Biochemist: What is the target, and where does the binder sit on it?

Structural biologist: It is a DUF385 domain-containing protein from an Anaerolineae bacterium, possibly just one domain. The site is a largely hydrophobic helical stretch with arginines nearby. All structures and outcomes here are computed predictions, not measurements.

Biochemist: The target sequence is: MCVLVPITGTPYTEIMVQIYSEKVTHNLMSDQTPSTSQRPPAWLFKNIVNPIMKTILRSPLHGLLSNGLIILSFKGSKSGKVFSTPVAYHHLDAKTLMVMTRSTWWKNFSRGETVTVRLKGQVYQGTPSITLDNEVVWGHISGFLAEHHNPRRVGIMVAPDASPAEIRQAAADMLAITIALK

The starting minibinder, 68 residues long and our first running best, is: DDEFDEFNFSLDSDDAKEYASIIADYFLDNGASPEVAEAIKSMSASEFRSFLQTVYNLAKAYERRLAA

Modelled complex:
Amino acid sequence: MCVLVPITGTPYTEIMVQIYSEKVTHNLMSDQTPSTSQRPPAWLFKNIVNPIMKTILRSPLHGLLSNGLIILSFKGSKSGKVFSTPVAYHHLDAKTLMVMTRSTWWKNFSRGETVTVRLKGQVYQGTPSITLDNEVVWGHISGFLAEHHNPRRVGIMVAPDASPAEIRQAAADMLAITIALK
Amino acid sequence: DDEFDEFNFSLDSDDAKEYASIIADYFLDNGASPEVAEAIKSMSASEFRSFLQTVYNLAKAYERRLAA
């Protein structure tokens, strides 16, 4: 039982490399500025890593990630659609979470609207407050690092021996979201 | 319709190994033991895809219990 395999045709791997190369070239030709490429490409994070992390966090195996990550869910202010994203967090106290991020989705929070938090396998409602004051944000980051000693847990990519000043500079574009759990 | 199943099924072997490494680093960074992170990194592509499918099926079952 021999099945003839087409001799002509581009191997799957070569097609995927061609597609990827074209996407990279196109992005370089657009309005790209330096420095955003120090992390995995945004499409990889959005389409691959985030869905995997959300699936784990929604399962009984959430303990693999839930000491450092929650799922934050909120309605888009314009579309009304619910968006969900895994984010790094830590406790300010028993009912208050701190989230630090560079993302702009915080602009979807209107005053007084609640968000949904999946925290360690349980679902809560919470009231978010946003802080853009650089000194307050740095205060929160410093407190986190004093306890956990790992800037990478909040998305600060620095060398292992980076000084506090280097860490602060790498975190200069971060903001803080405080979530009061109900 | 399960967009996750389509995603997971289409994952080729080289991509699956890369993603397992990325996910294992997230586990380690978020408090999982080094043994767990190493176990994930040591998975074959087919083992990692099976792991993801299992976690997804467990998540769906868990969400059904919460909705009841």

Does mutating binder alanine 59 to phenylalanine and tyrosine 62 to serine outperform it?

Structural biologist: No, it is predicted to underperform. In binder helix 4, Ala59 lies against target Arg58 and Ser59, and Tyr62 against target Arg58 and Pro60. The variant has no reliable pose, so its contacts are unknown, but it may crowd one spot while emptying the other.

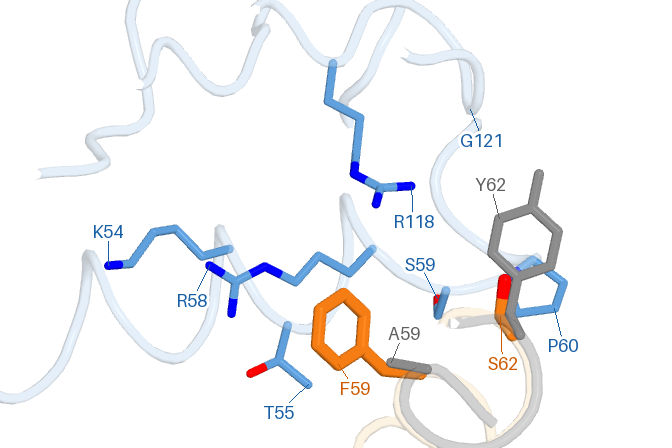
Alanine 59 to phenylalanine and tyrosine 62 to serine on the earlier pose near target Arg58, Ser59 and Pro60, with old side chains gray, new ones orange and target residues blue. Throughout, dashed lines are the polar contacts of just the one model drawn; a bond that most other predictions lack is treated as absent in the text.

Biochemist: Does alanine 59 to asparagine with glutamate 63 to serine make a weaker or stronger partner?

Structural biologist: Weaker, the prediction suggests, with no dependable placement. Asparagine may be too large or polar for binder Ala59's spot, though the design also loses Glu63, which grazes target Arg58 and Arg118.

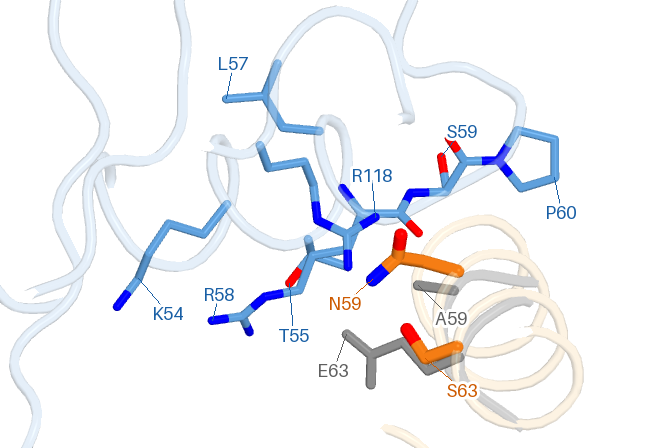
Alanine 59 to asparagine and glutamate 63 to serine on the earlier pose, near target Arg58, Ser59 and Arg118.

Biochemist: Should phenylalanine 7 to leucine, asparagine 30 to aspartate and tyrosine 62 to arginine go into affinity maturation?

Structural biologist: No, together they are expected to undermine binding. Binder Phe7, in helix 1, meets target Ile48 and Ile52, while Asn30, in helix 2, meets target Leu65, Gly68 and Leu69. The new pose is uncertain, but a charge beside those leucines could be costly.

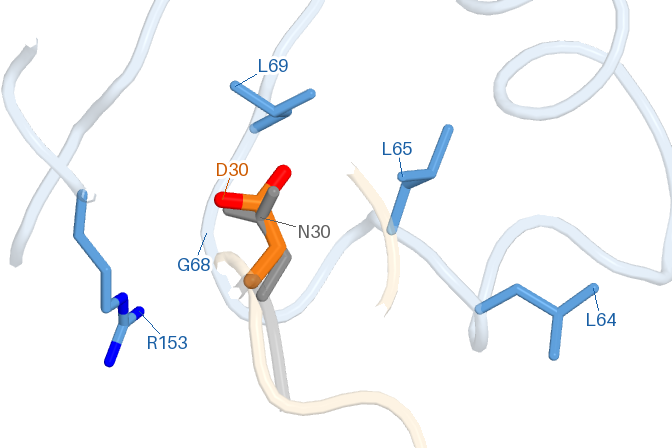
Asparagine 30 to aspartate on the earlier pose, near target Leu65, Gly68 and Leu69.

Biochemist: Does the design with aspartate 29 to tryptophan, alanine 59 to glutamine and leucine 66 to glutamate beat the running best?

Structural biologist: No, it is modelled as worse, without a settled pose. Binder Asp29 forms a salt bridge with target Arg152 and a backbone hydrogen bond to Arg153. Tryptophan cannot keep that charge pairing, and glutamine may crowd position 59. Binder Leu66 only brushes target Arg118.

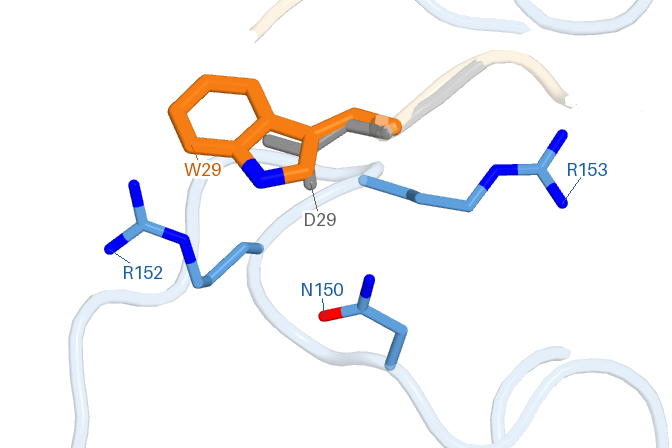
Aspartate 29 to tryptophan on the earlier pose, near target Arg152 and Arg153.

Biochemist: Is the binder weaker or stronger with isoleucine 22 to leucine, isoleucine 23 to threonine and phenylalanine 51 to arginine?

Structural biologist: Predicted weaker, with no clear placement. Binder Ile23 rests on target Ile52, which probably suits polar threonine less, and Ile22 skims target Leu44 and Val49. Binder Phe51 has no stable target contact, so arginine there might instead disturb the fold.

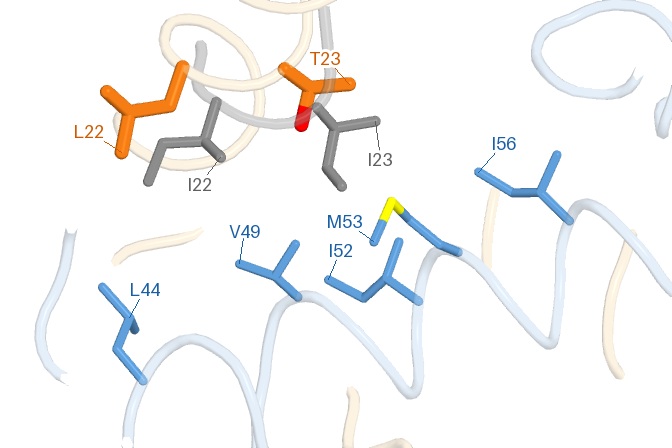
Isoleucine 22 to leucine and isoleucine 23 to threonine on the earlier pose, near target Leu44, Val49 and Ile52.

Biochemist: Should we carry forward isoleucine 23 to leucine, tyrosine 26 to arginine and aspartate 29 to asparagine?

Structural biologist: No, computed binding suffers. Binder Tyr26 covers target Phe45, Val49 and Met53, an unlikely home for arginine, and neutral asparagine forfeits the salt bridge to target Arg152. Either could matter, but there is no trustworthy pose to inspect.

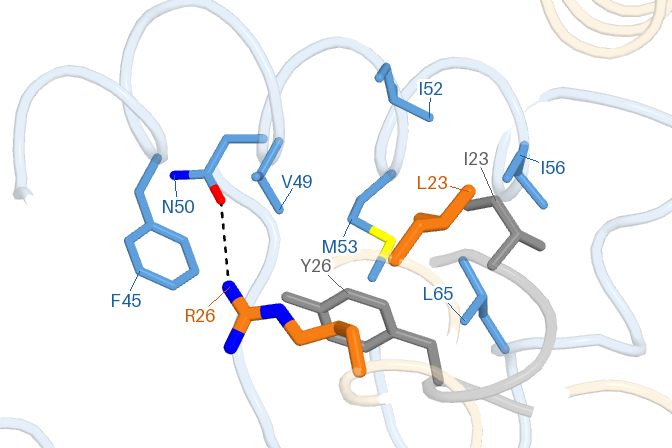
Tyrosine 26 to arginine and isoleucine 23 to leucine, near target Phe45, Val49, Ile52 and Met53.

Biochemist: Is it correct that aspartate 12 to serine with leucine 58 to isoleucine outperforms the running best?

Structural biologist: It is predicted to underperform, and its placement is unresolved. Binder Asp12 makes no consistent contact, and Leu58 only grazes target Ser59 and Pro60. The contacts don't explain this result.

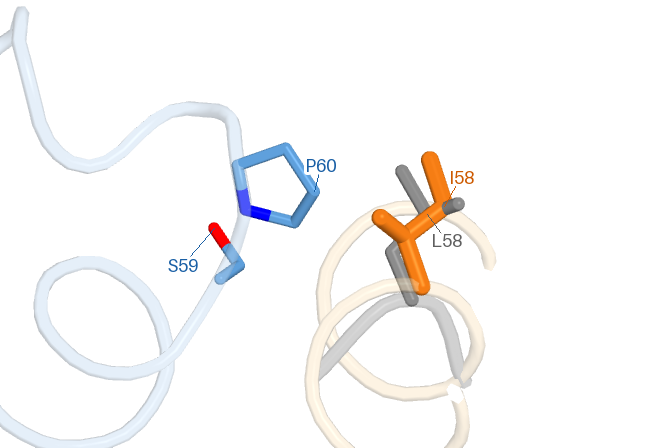
Leucine 58 to isoleucine on the earlier pose, near target Ser59 and Pro60.

Biochemist: Do isoleucine 23 to valine, tyrosine 26 to phenylalanine and asparagine 30 to histidine give a weaker or stronger partner?

Structural biologist: Apparently neither, by prediction, so the running best stands. Binder Val23 still meets target Ile52, and Phe26 keeps the tyrosine's partners, suggesting the ring matters more than the hydroxyl. Binder His30 retains only target Leu69. As the pose shifts, binder Glu63 settles against target Arg58, while binder Phe7 leaves target Ile52 and the hydrogen bond to target Arg153 goes.

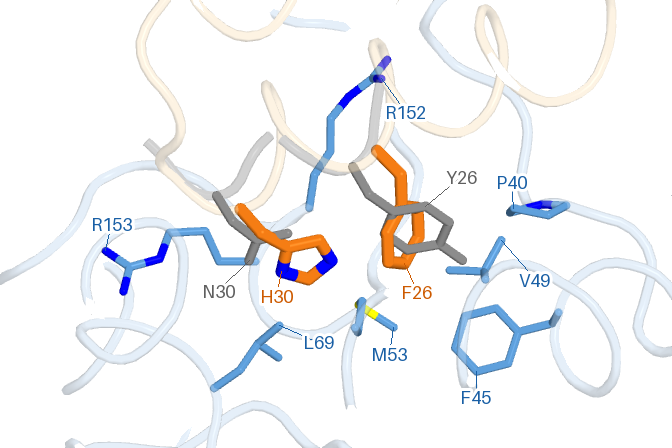
Asparagine 30 to histidine and tyrosine 26 to phenylalanine in the new pose, near target Phe45, Val49, Met53 and Leu69.

Biochemist: Do aspartate 29 to asparagine, tyrosine 56 to phenylalanine and glutamate 63 to lysine belong in the maturation round?

Structural biologist: No, they lower predicted binding and leave the pose in doubt. Both binder acids sit near target arginines, so neutralizing one and reversing the other plausibly hurts. Binder Tyr56 touches target Thr55, but its hydroxyl's contribution can't be separated out.

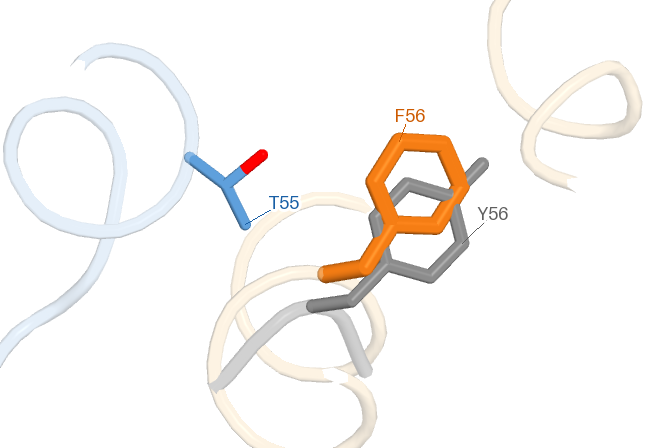
Tyrosine 56 to phenylalanine on the earlier pose, beside target Thr55.

Biochemist: Do tyrosine 19 to asparagine, leucine 52 to lysine and alanine 59 to serine improve on the running best?

Structural biologist: No, the design is expected to do worse, and no convincing pose emerges. Binder Tyr19 lies on target Leu44 and Ile48, and binder Leu52 on target Ile52. All three mutations add polarity, probably at the expense of hydrophobic packing.

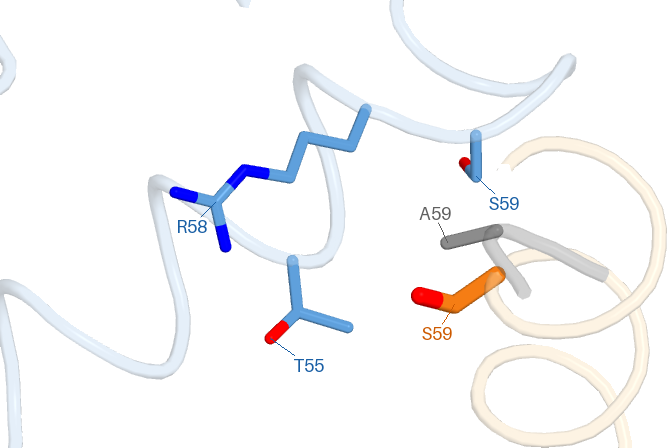
Alanine 59 to serine on the earlier pose, near target Thr55, Arg58 and Ser59.

Biochemist: Weaker or stronger with aspartate 29 to proline and leucine 52 to isoleucine?

Structural biologist: Weaker, as modelled, with unknown new contacts. Proline removes the charge facing target Arg152 and may distort binder helix 2. Isoleucine's branching could also alter the fit against target Ile52.

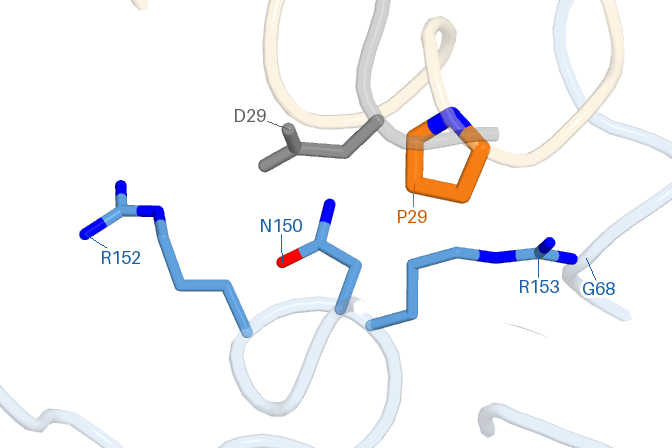
Aspartate 29 to proline on the earlier pose, near target Arg152 and Arg153.

Biochemist: Should asparagine 30 to serine and glutamate 63 to lysine go forward?

Structural biologist: No, they are predicted to impair binding, and the binder can't be placed reliably. Serine may be too short to reach target Leu65 and Leu69, while lysine brings positive charge toward target Arg58 and Arg118.

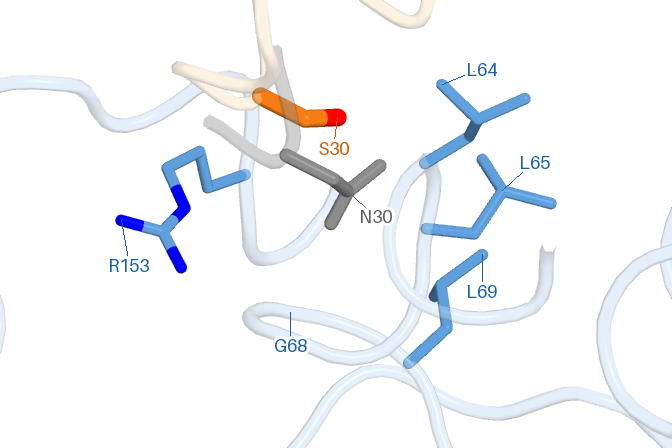
Asparagine 30 to serine on the earlier pose, near target Leu65, Gly68 and Leu69.

Biochemist: Is it correct that phenylalanine 7 to leucine, phenylalanine 27 to methionine and asparagine 30 to histidine outperform the running best?

Structural biologist: Correct, by a large predicted margin, and this becomes the running best. In a shifted pose, binder Leu7 keeps target Ile48 and Ile52 and adds Pro51. Binder Phe27 touches target Ile56, Leu64 and Leu65, whereas Met27 trades Leu64 for Met53, perhaps because a flexible chain follows this surface better. Binder His30 leans on target Leu69.

Elsewhere, binder Glu3 gains a salt bridge to target Lys54, and binder Phe4 and Ile23 reach target Thr55 and Met53 respectively, although binder Asp29 loses its backbone hydrogen bond. Leu7 and His30 each appear in earlier designs that bring no gain, so Met27 is tempting to credit, but no design isolates it.

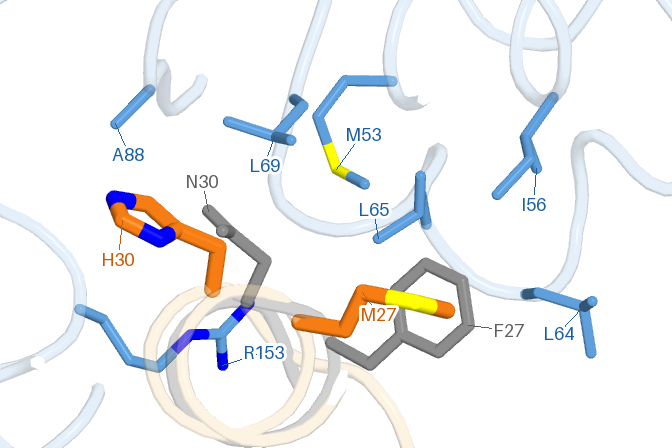
Asparagine 30 to histidine and phenylalanine 27 to methionine in the new pose, near target Met53, Ile56, Leu65 and Leu69.

Biochemist: On that background, do serine 10 to isoleucine and arginine 49 to lysine make a weaker or stronger partner?

Structural biologist: Stronger, it appears from the prediction, so both join the running best. Binder Ser10 has no lasting contact, but Ile10 reaches target Ile48 and Ile52, extending helix 1's hydrophobic face. Binder position 49 has no stable contact either way, making Ile10 the likelier, though unproven, cause.

The pose moves too. Binder Glu3 switches its salt bridge to target Arg58, which binder Asp1 releases. Binder Glu6 pairs with target Lys54 and touches Pro51, while binder Phe4 leaves target Thr55.

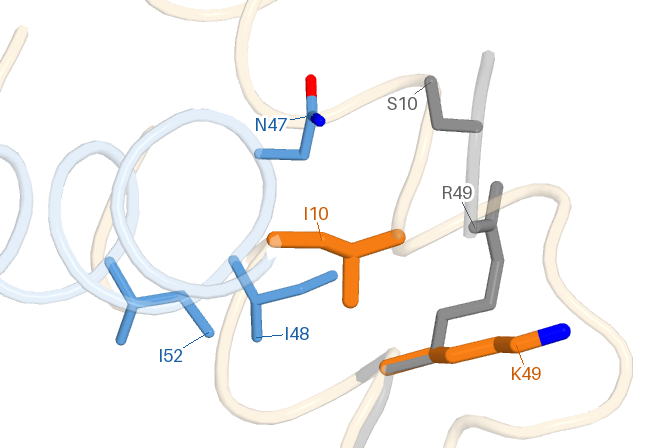
Serine 10 to isoleucine and arginine 49 to lysine in the new pose, with target Asn47, Ile48 and Ile52.

Biochemist: Should isoleucine 23 to valine and glutamate 35 to serine go into affinity maturation?

Structural biologist: They are optional; predicted binding seems unaffected, and they aren't kept. Binder Ile23 now touches target Ile48, Val49, Ile52 and Met53, whereas the shorter valine keeps only Ile52. A shift brings binder Ile22 onto target Tyr20, possibly compensating. Position 35, in binder helix 3, has no steady partner before or after.

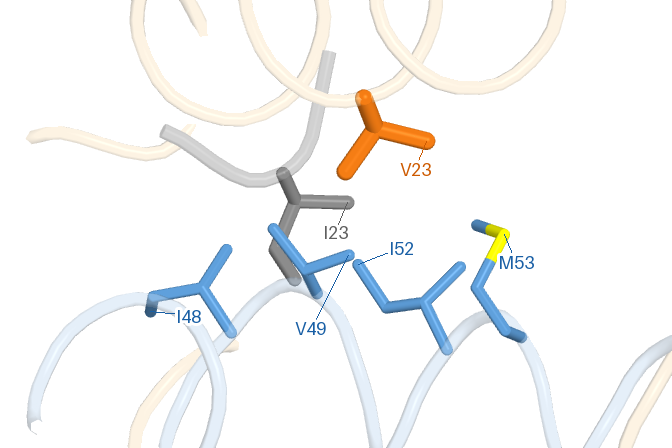
Isoleucine 23 to valine, near target Ile48, Val49, Ile52 and Met53.

Biochemist: Does alanine 39 to serine with leucine 58 to glutamate outperform the running best?

Structural biologist: No, computed performance is on par, so the running best stays. Binder Leu58 rests on target Pro60 and Leu61; glutamate keeps Pro60 and swaps Leu61 for Tyr12. Binder Ser39 newly brushes target Ile15. In the shifted pose, binder Met27 reaches target Leu64, and binder Asp29 and Ser33 hydrogen-bond to the target's Ser35 backbone and Glu22 respectively, perhaps offsetting the lost leucine.

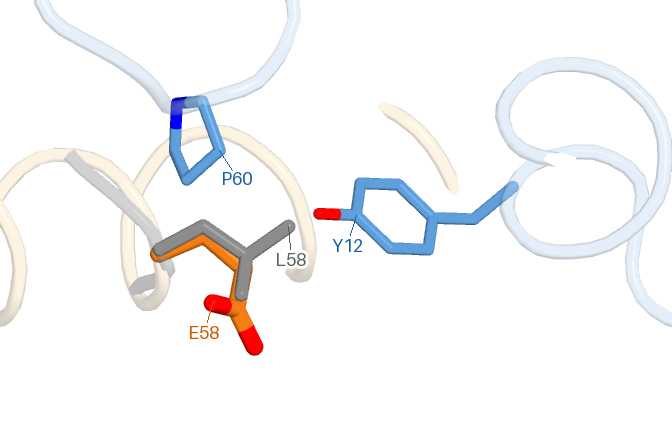
Leucine 58 to glutamate in the new pose, near target Tyr12 and Pro60.

Biochemist: Which design is best overall?

Structural biologist: The one carrying Leu7, Ile10, Met27, His30 and Lys49. It is predicted to bind far better than the start, with a confidently modelled interface. Its sequence is: DDEFDELNFILDSDDAKEYASIIADYMLDHGASPEVAEAIKSMSASEFKSFLQTVYNLAKAYERRLAA

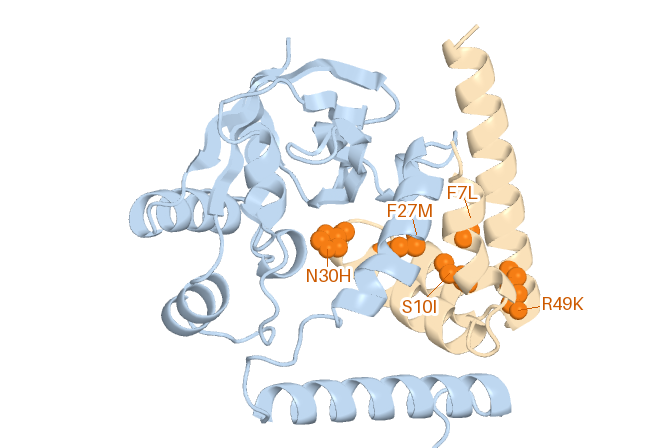
The final complex, with the target pale blue, the binder pale orange and side chains that differ from the start as orange spheres.

Biochemist: So what does this target want from a binder?

Structural biologist: The predictions favor broad hydrophobic cover around target Ile48, Ile52, Met53 and Ile56. The binder supplies aliphatic Leu7, Ile10, Ile23, Leu52 and Val55, flexible Met27, and aromatic rings at 19 and 26. They also favor a small residue at binder position 59, and histidine at 30, which finally rests on target Leu69 and hydrogen-bonds to the Arg153 backbone.

Around that patch, they favor binder acids facing target bases: Glu3 with Arg58, Glu6 with Lys54, Asp29 with Arg152, and Glu63 with Arg58 and Arg118. Binder Val23, Phe26 and Glu58 look tolerated. The predictions disfavor polar replacements in the central hydrophobic face, bulk at 59, losing the acid at 29, and lysine at 63. Since every design changes several residues together, each of these preferences remains an inference.